# Shaping a minibinder for a bacterial DUF5615 protein

The starting design is a helical minibinder of 64 residues with no reliably predicted position on its target, a bacterial DUF5615 domain-containing protein.

Target sequence: MKVYLDDDMDSNVLIGLLEKAGHKVVSPRAAGTRGQTDENHLRYAAEQGFVLLTANAVDFIELHQQWMSRRETHHGILIVYRENNPVQDMTLQEIAQAITRVERSGLGLENSYQNLNFWRGGGQA

Starting design: QYDFDKYLKEIKAEAKKSGSKDYYPLFLRITGLSKKEASPLSESLFTEKNIDKVVEIYKERINN

Structure prediction before any mutation:
């Protein structure tokens, strides 16, 4: 999968884990987009053909809705939901594994957003 | 008990009959799942392209 990281997800450890799993990854540091607006991040990902990974659910769901109303398109948004609790939050390894599970599902991600936490651990009952 | 193979056929038939491309309300009505039970996958994934895979995901999830 081609993954563009939001500023809050821009971690060398996460990049390495995603690349090891066979994903192509672009960070804001590498793209020269660090510190830009959420919309500029989504626009970069959309223009370059990347799925956007973010922990900022509220802002990116709102952007998605605005883009759909304006008939703008993107390649998908994956959202990591965090409670600021390192015991309960997904680790970087779990995030990378969840992204691989999303890819293996065969779902078309274009013009969609989804909760990446659902893909943690293969969907517990 | 949920018969997701039957539900998928019914969802597709109803979508064709109505001409609707909005599969989310059809999925909820035909499966009987609440929005809370269907919330793991976002509504935006319930498309014609994805509906077969969406149904398979819930079939597997509920059987476990």
């Amino acid at each position: 999968m081609k993954v563009y990281l939001d500023d809050d997800m821009d971690s060398n450890v996460l990049i390495g884990l995603l690349e090891k799993a066979g994903h192509k990854v672009v960070s804001p540091r590498a793209a020269g987009t660090r510190g830009q607006t959420d919309e500029n991040h989504l626009r970069y990902a959309a223009e370059q053909g990347f799925v956007l990974l973010t922990a900022n659910a509220v802002d990116f769901i709102e952007l998605h809705q605005q883009w759909m109303s304006r008939r703008e398109t993107h390649h998908g948004i994956l959202i990591v939901y965090r409670e600021n609790n390192p015991v309960q939050d997904m680790t970087l390894q779990e995030i990378a594994q969840a992204i691989t599970r999303v890819e293996r599902s065969g779902l078309g991600l274009e013009n969609s957003y989804q909760n990446l936490n659902f893909w943690r651990g293969g969907g517990q009952a | 008990q949920y018969d997701f193979d039957k539900y998928l056929k019914e969802i597709k038939a109803e979508a064709k009959k109505s001409g609707s491309k909005d599969y989310y309300p059809l999925f909820l009505r035909i499966t009987g799942l609440s929005k809370k039970e269907a919330s793991p996958l976002s509504e935006s994934l319930f498309t014609e392209k994805n509906i077969d895979k969406v149904v398979e995901i819930y079939k597997e999830r509920i059987n476990n």

Every structure and effect here is computed, and none has been checked by experiment. Each step makes swaps in the binder and compares the result with the running best. Residues numbered above 100 always belong to the target.

## 1. Leu41Phe/Val54Leu

Problem: What happens when Leu41Phe/Val54Leu enlarges two hydrophobic side chains, in a loop and in helix 4 respectively?

Solution: Predicted binding is about the same, so the start remains the running best. Phe41 is modelled against Phe118 and Trp119, and Leu54 against Leu107, but these contacts bring no clear advantage.

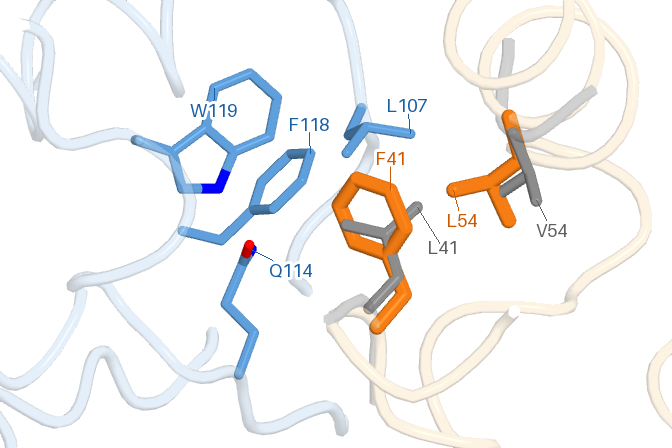
Leu41Phe/Val54Leu, with old side chains gray, new ones orange, and target Leu107, Gln114, Phe118 and Trp119 blue. These views use one predicted model apiece and draw its polar contacts as dashes; the text follows the consensus of the predictions, so the two can differ.

## 2. Lys49Arg

Problem: Lys49Arg trades one positive side chain for another in helix 4. Does it matter?

Solution: It brings a large predicted gain and becomes the running best. The binder now has a defined position, with Arg49 resting against Gly108 and forming a salt bridge to Glu110. Arginine's broad charged group may help settle this otherwise poorly anchored design.

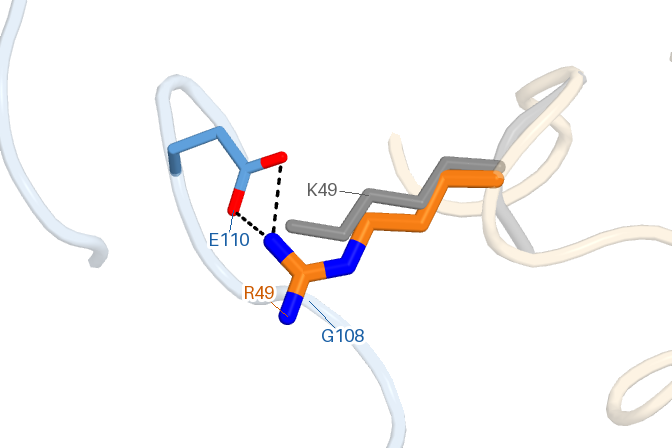
Lys49Arg beside target Gly108 and Glu110.

## 3. Pro40Gly/Val54Ile

Problem: Pro40Gly/Val54Ile removes a ring from the loop and adds a carbon in helix 4. What follows?

Solution: This is a better predicted binder, and both swaps are kept. Gly40 gives up proline's contact with Phe118 but retains the backbone hydrogen bond to Gln114. Ile54, like valine, only grazes Leu107. Elsewhere, Leu41 and Ile57 now reach Trp119, and Arg61 bonds to the Phe118 backbone. A more flexible loop may allow this fit, though neither swap is tested alone.

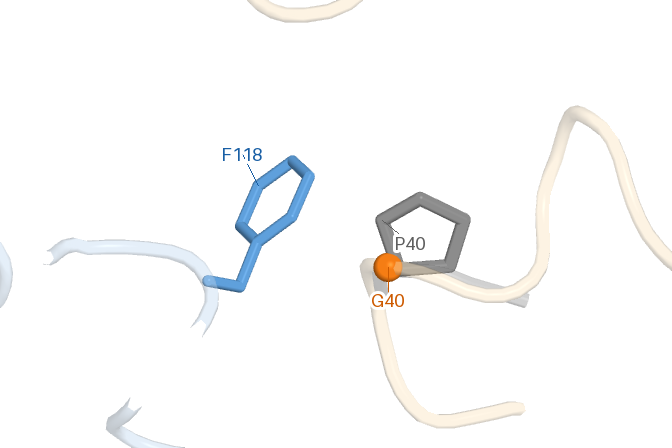
Pro40Gly beside target Phe118.

## 4. Ser42Asn

Problem: How does the loop take Ser42Asn, an amide in place of a hydroxyl?

Solution: The predicted effect is neutral, and serine stays. Asn42 still lies against Tyr113 and bonds through its backbone to Gln114. A hydrogen bond to Tyr113 itself replaces one to that residue's backbone, apparently an even trade.

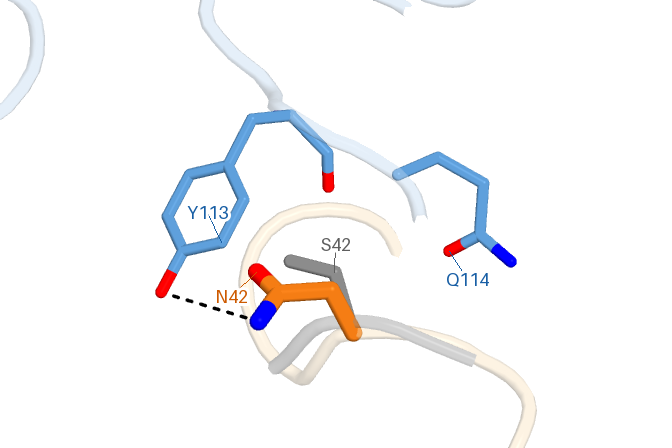
Ser42Asn with target Tyr113 and Gln114.

## 5. Ser42Thr/Arg49Lys/Ile62Phe

Problem: Ser42Thr/Arg49Lys/Ile62Phe branches a loop residue, restores lysine and adds a ring to helix 4. What is the net effect?

Solution: Predicted binding hardly moves, and the running best stands. Thr42 keeps serine's contacts and adds a hydrogen bond to Gln114. Lys49 holds the Glu110 salt bridge but leaves Gly108, while position 62 makes no lasting target contact in either form.

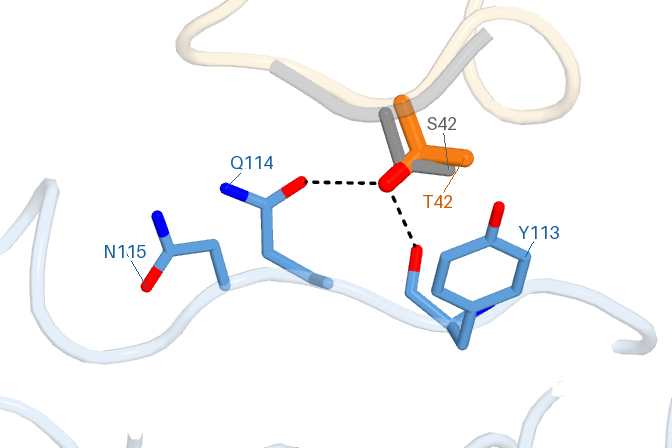
Ser42Thr with target Tyr113, Gln114 and Asn115.

## 6. Ser44Ile/Lys53Thr

Problem: What if Ser44Ile/Lys53Thr makes the loop greasier and shortens a helix 4 side chain?

Solution: The result is a large predicted loss. Ser44 had touched Ser112 and bonded to the Tyr113 backbone, whereas Lys53 only brushed Ser105 and Leu107. The variant cannot be placed reliably, perhaps because isoleucine brings bulk and no hydroxyl to the target's strand.

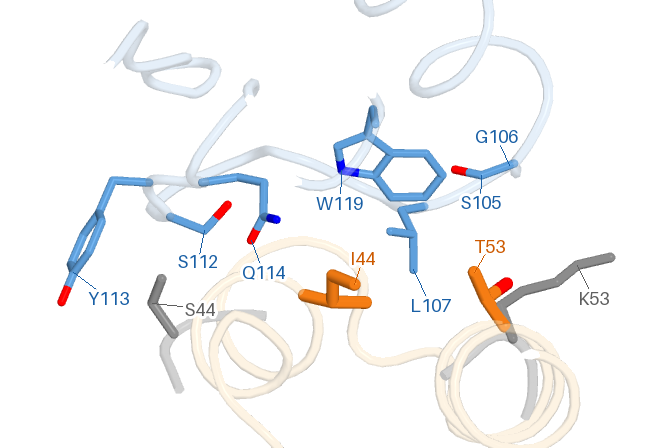
Ser44Ile/Lys53Thr laid onto the earlier pose, near target Ser105, Leu107, Ser112 and Tyr113.

## 7. Arg49Ala/Ile57Lys

Problem: Arg49Ala/Ile57Lys moves a positive charge along helix 4. How does the design fare?

Solution: It is expected to be a much weaker binder. Ala49 loses both Gly108 and the Glu110 salt bridge. Lys57 still meets Phe118 and Trp119 but leaves Leu107, and its charge probably suits this hydrophobic patch poorly. Three loop residues also lose hydrogen bonds to the target's strand.

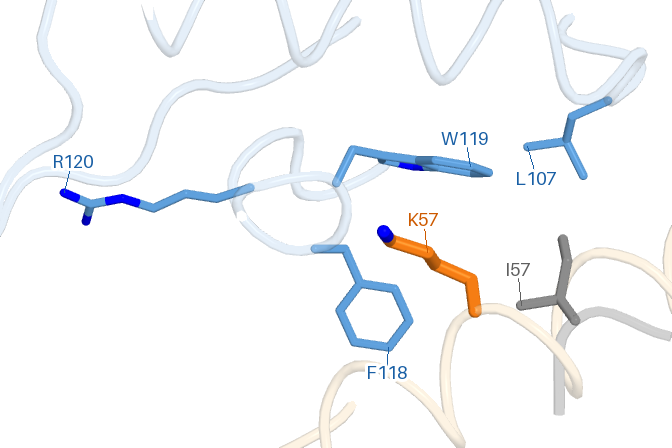
Ile57Lys among target Leu107, Phe118, Trp119 and Arg120.

## 8. Pro25Lys/Ser42Thr/Arg49Lys

Problem: Pro25Lys/Ser42Thr/Arg49Lys repeats two swaps from step 5 and replaces a proline in helix 2. What now?

Solution: The predicted effect is positive, and all three swaps enter the running best. Again Thr42 adds a bond to Gln114, Lys49 keeps the salt bridge, and Ser44 shifts its hydrogen bond from the Tyr113 backbone to Ser112. Position 25 has no lasting target contact, so these contacts do not explain the difference from step 5. Removing proline may steady helix 2, or Phe62 may have hidden a benefit.

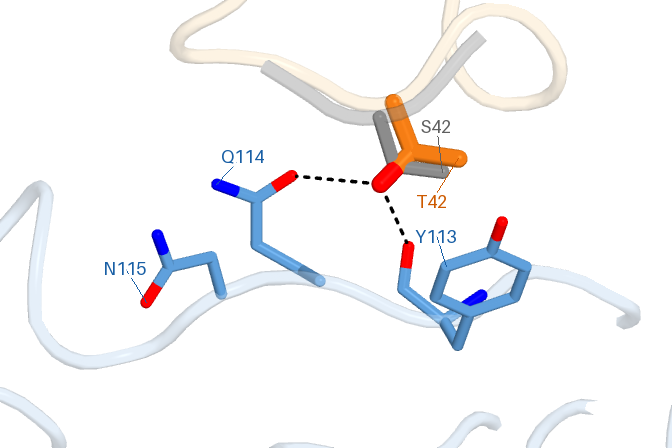
Ser42Thr beside target Tyr113, Gln114 and Asn115.

## 9. Ser44Lys/Leu45Arg/Lys49Val

Problem: What comes of Ser44Lys/Leu45Arg/Lys49Val, which adds two charges to the loop and takes one from helix 4?

Solution: It is a far poorer predicted binder, with no dependable placement. Previously Ser44 bonded to Ser112, Leu45 nestled against Leu109, Ser112 and Gln114, and Lys49 paired with Glu110. All three change character together, so no single swap can be blamed.

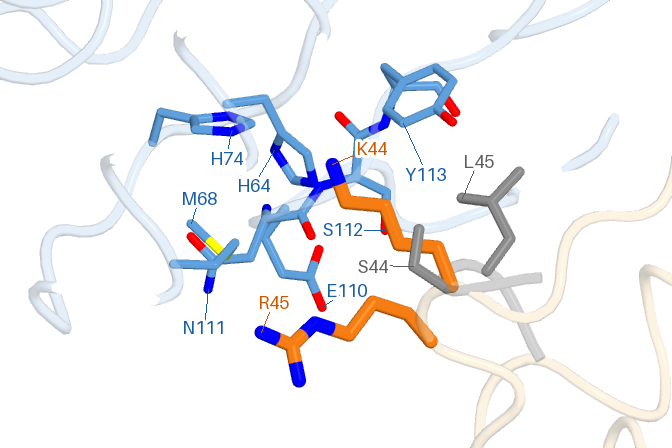
Ser44Lys/Leu45Arg laid onto the earlier pose, near target Glu110, Asn111, Ser112 and Tyr113.

## 10. Asn50Arg

Problem: What does Asn50Arg do by putting a long, charged side chain in helix 4?

Solution: It causes a large predicted loss. Arg50 preserves asparagine's contacts with Leu107 and the Gly108 backbone, and even adds a salt bridge and hydrogen bond to Glu110. However, Gly40 and Thr42 lose their bonds to Gln114. The local additions seem to come at the expense of the loop's fit.

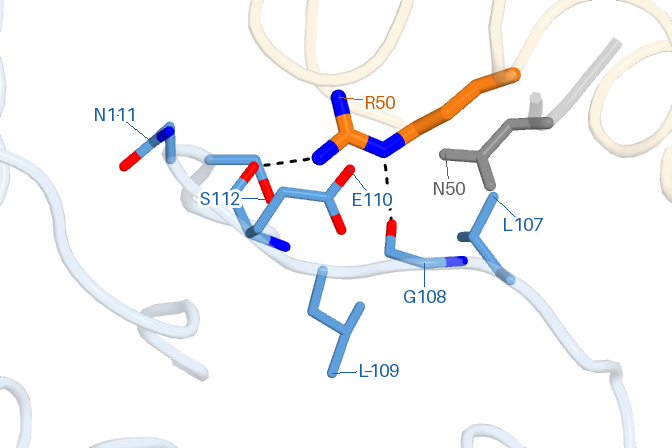
Asn50Arg with target Leu107, Gly108 and Glu110.

## 11. Ser44Trp/Lys53Asn/Arg61Leu

Problem: Ser44Trp/Lys53Asn/Arg61Leu gives the loop a large ring and removes two charges from helix 4. Which way does it go?

Solution: The predicted effect is strongly negative, and the binder's position becomes uncertain. Ser44 had bonded to Ser112, Lys53 lay along Gly106 and Leu107, and Arg61 held Phe118. Tryptophan may crowd the strand, and leucine's side chain cannot reproduce arginine's hydrogen bond.

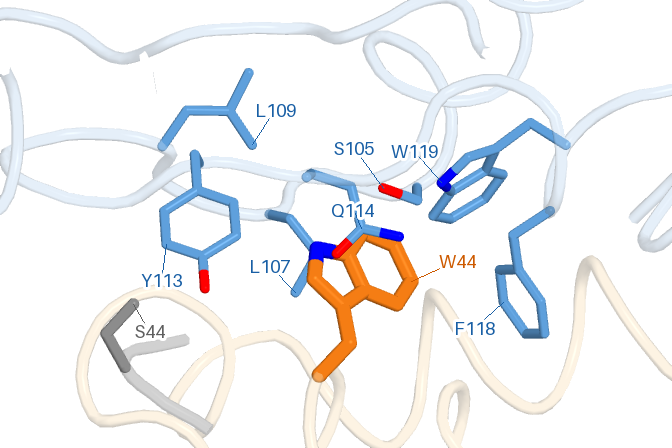
Ser44Trp laid onto the earlier pose, with target Leu109, Tyr113 and Gln114.

## 12. Leu45Phe

Problem: Leu45Phe keeps a loop residue hydrophobic but makes it aromatic. What is the effect?

Solution: A much weaker binder is expected. Leucine fitted against Leu109, Ser112 and Gln114, whereas the variant finds no convincing position. This lone swap suggests that size and shape matter here as well as hydrophobicity.

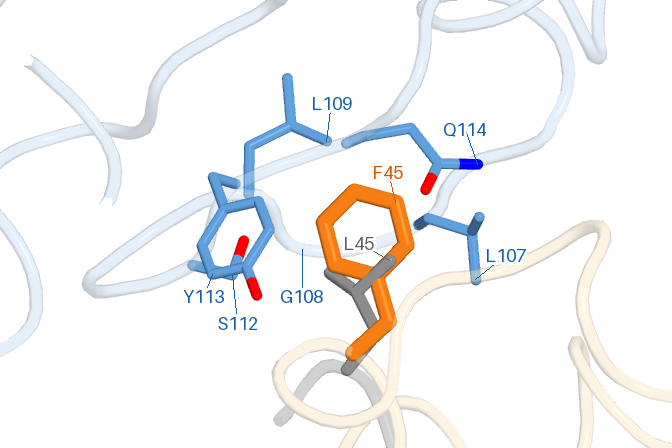
Leu45Phe with target Leu109, Ser112 and Gln114.

## 13. Leu41Glu/Lys49Glu/Arg61Gln

Problem: How does a more acidic loop and helix 4 perform, as in Leu41Glu/Lys49Glu/Arg61Gln?

Solution: The predicted loss is large, and no reliable arrangement emerges. In the earlier position, Glu41 would put charge where leucine covered Phe118 and Trp119, and Glu49 would face the like-charged Glu110. Gln61 might also fall short of the Phe118 backbone.

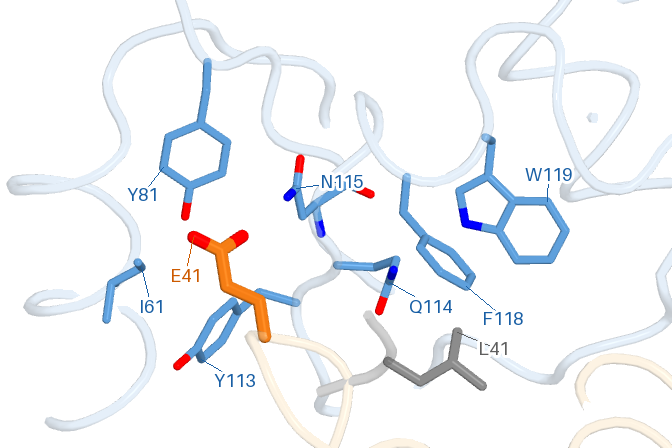
Leu41Glu laid onto the earlier pose, near target Gln114, Phe118 and Trp119.

## 14. Leu41Ala

Problem: What if Leu41Ala simply trims this loop side chain?

Solution: The design becomes a far poorer predicted binder. Alanine scarcely reaches Phe118 and loses Trp119, while Gly40 and Thr42 lose their hydrogen bonds to Gln114. Leucine's packing probably helps align the neighbouring backbone.

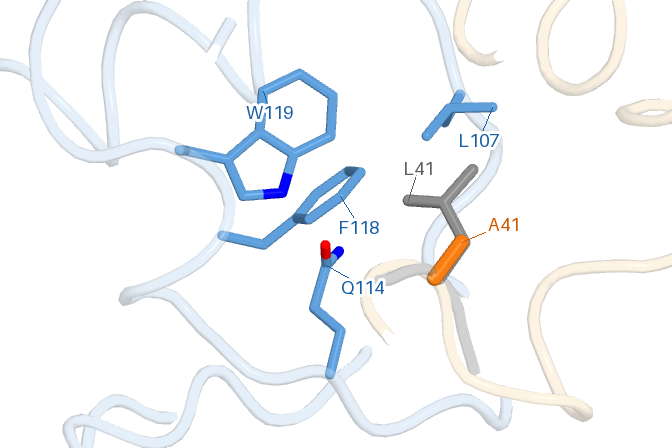
Leu41Ala with target Gln114, Phe118 and Trp119.

## 15. Leu41Met

Problem: And Leu41Met, with similar bulk but no branch?

Solution: The predicted effect is negative, though less so than with alanine. Met41 keeps Phe118 but exchanges Trp119 for Leu107. Its flexible chain may cover the aromatic pair less well.

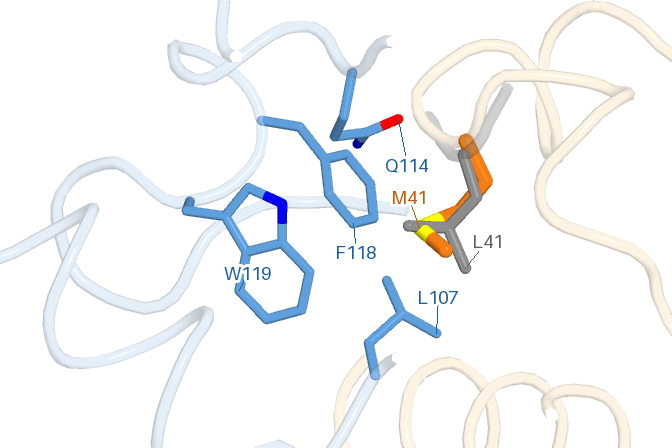
Leu41Met with target Leu107, Phe118 and Trp119.

## 16. Ser18Ala/Thr42Ser/Leu45Asp

Problem: Ser18Ala/Thr42Ser/Leu45Asp alters helix 1, restores a loop serine and adds an acid nearby. What results?

Solution: There is a large predicted loss, with no settled placement. Ser18 had no lasting target contact, and serine served at position 42 before. The likeliest cause is therefore Asp45, short and charged where leucine lay against Leu109, though it is not tested alone.

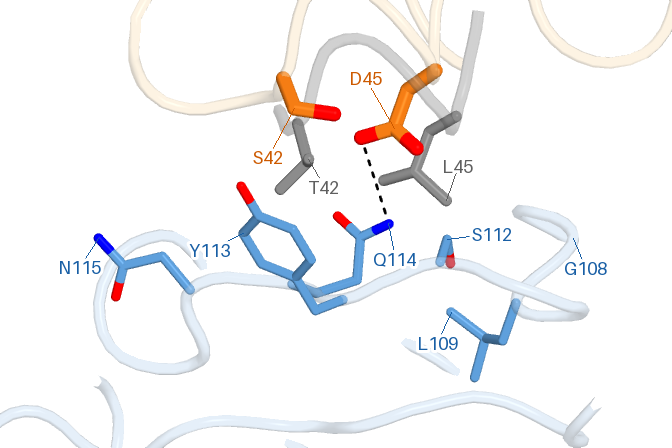
Thr42Ser/Leu45Asp with target Leu109, Ser112, Tyr113 and Gln114.

## 17. Ser44Tyr/Asn50Met/Lys53His

Problem: What happens when Ser44Tyr/Asn50Met/Lys53His reshapes both the loop and helix 4?

Solution: This variant is expected to bind far more weakly, and its position is unresolved. Tyrosine may be too large for serine's place beside Ser112. Methionine lacks the amide that bonded to Gly108, and histidine may not follow lysine's path along Gly106 and Leu107.

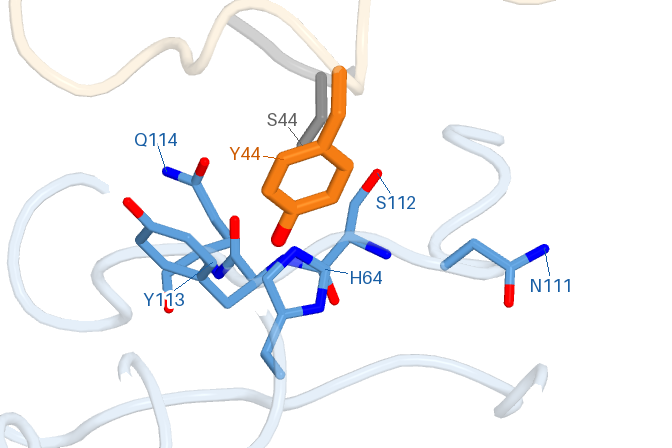
Ser44Tyr laid onto the earlier pose, near target His64, Asn111, Ser112 and Tyr113.

## 18. Leu41Phe

Problem: How does Leu41Phe, part of step 1, behave alone in the running best?

Solution: Here its predicted effect is strongly negative. Phe41 retains Phe118 and Trp119 and adds Leu107, but Ser44 loses its bonds to Ser112 and Leu45 leaves Leu109. The ring may displace a fitted loop, whereas the starting design had no established fit to lose.

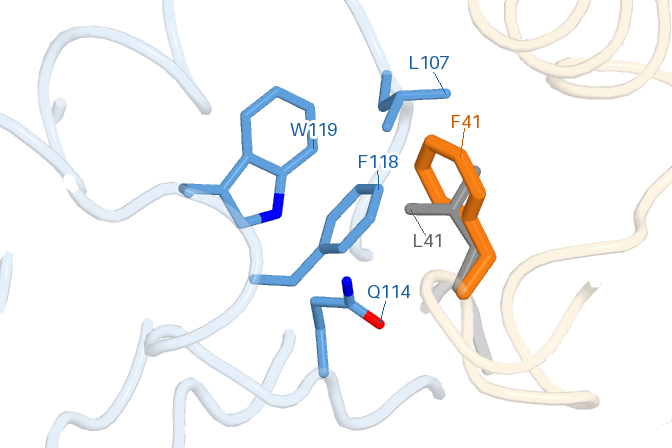
Leu41Phe with target Leu107, Gln114, Phe118 and Trp119.

## What this target wants

The overall best comes from step 8 and carries Pro25Lys/Pro40Gly/Ser42Thr/Val54Ile, with position 49 back at lysine. It is a far better predicted binder than the start, with a confidently modelled interface.

Final design: QYDFDKYLKEIKAEAKKSGSKDYYKLFLRITGLSKKEASGLTESLFTEKNIDKIVEIYKERINN

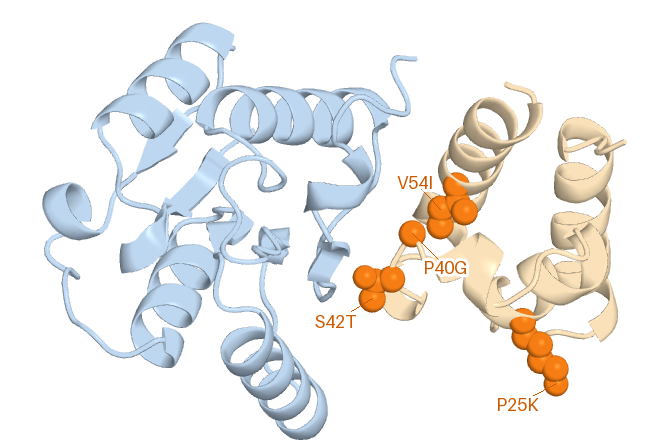
The final complex, with the target pale blue, the binder pale orange and side chains that differ from the start as orange spheres.

The predictions favor a binder loop hydrogen-bonded along the target strand from Ser112 to Gln114, using glycine at 40, a small polar residue such as threonine at 42, and serine at 44. Two leucines support it: Leu41 against Phe118 and Trp119, and Leu45 against Leu109.

In helix 4, they favor lysine or arginine at 49 opposite Glu110, asparagine at 50 for the Gly108 backbone, and hydrophobic Ile57 against Leu107 and the aromatic pair. The long side chains of Lys53 and Arg61 complete the interface, although positions 53, 57 and 61 change only alongside others.

The predictions argue against replacing either leucine, placing arginine at 50 or, judging from combined swaps, adding bulk at 44 or charge against the hydrophobic patches. Above all, they disfavor new contacts that cost the loop its hydrogen bonds to the strand.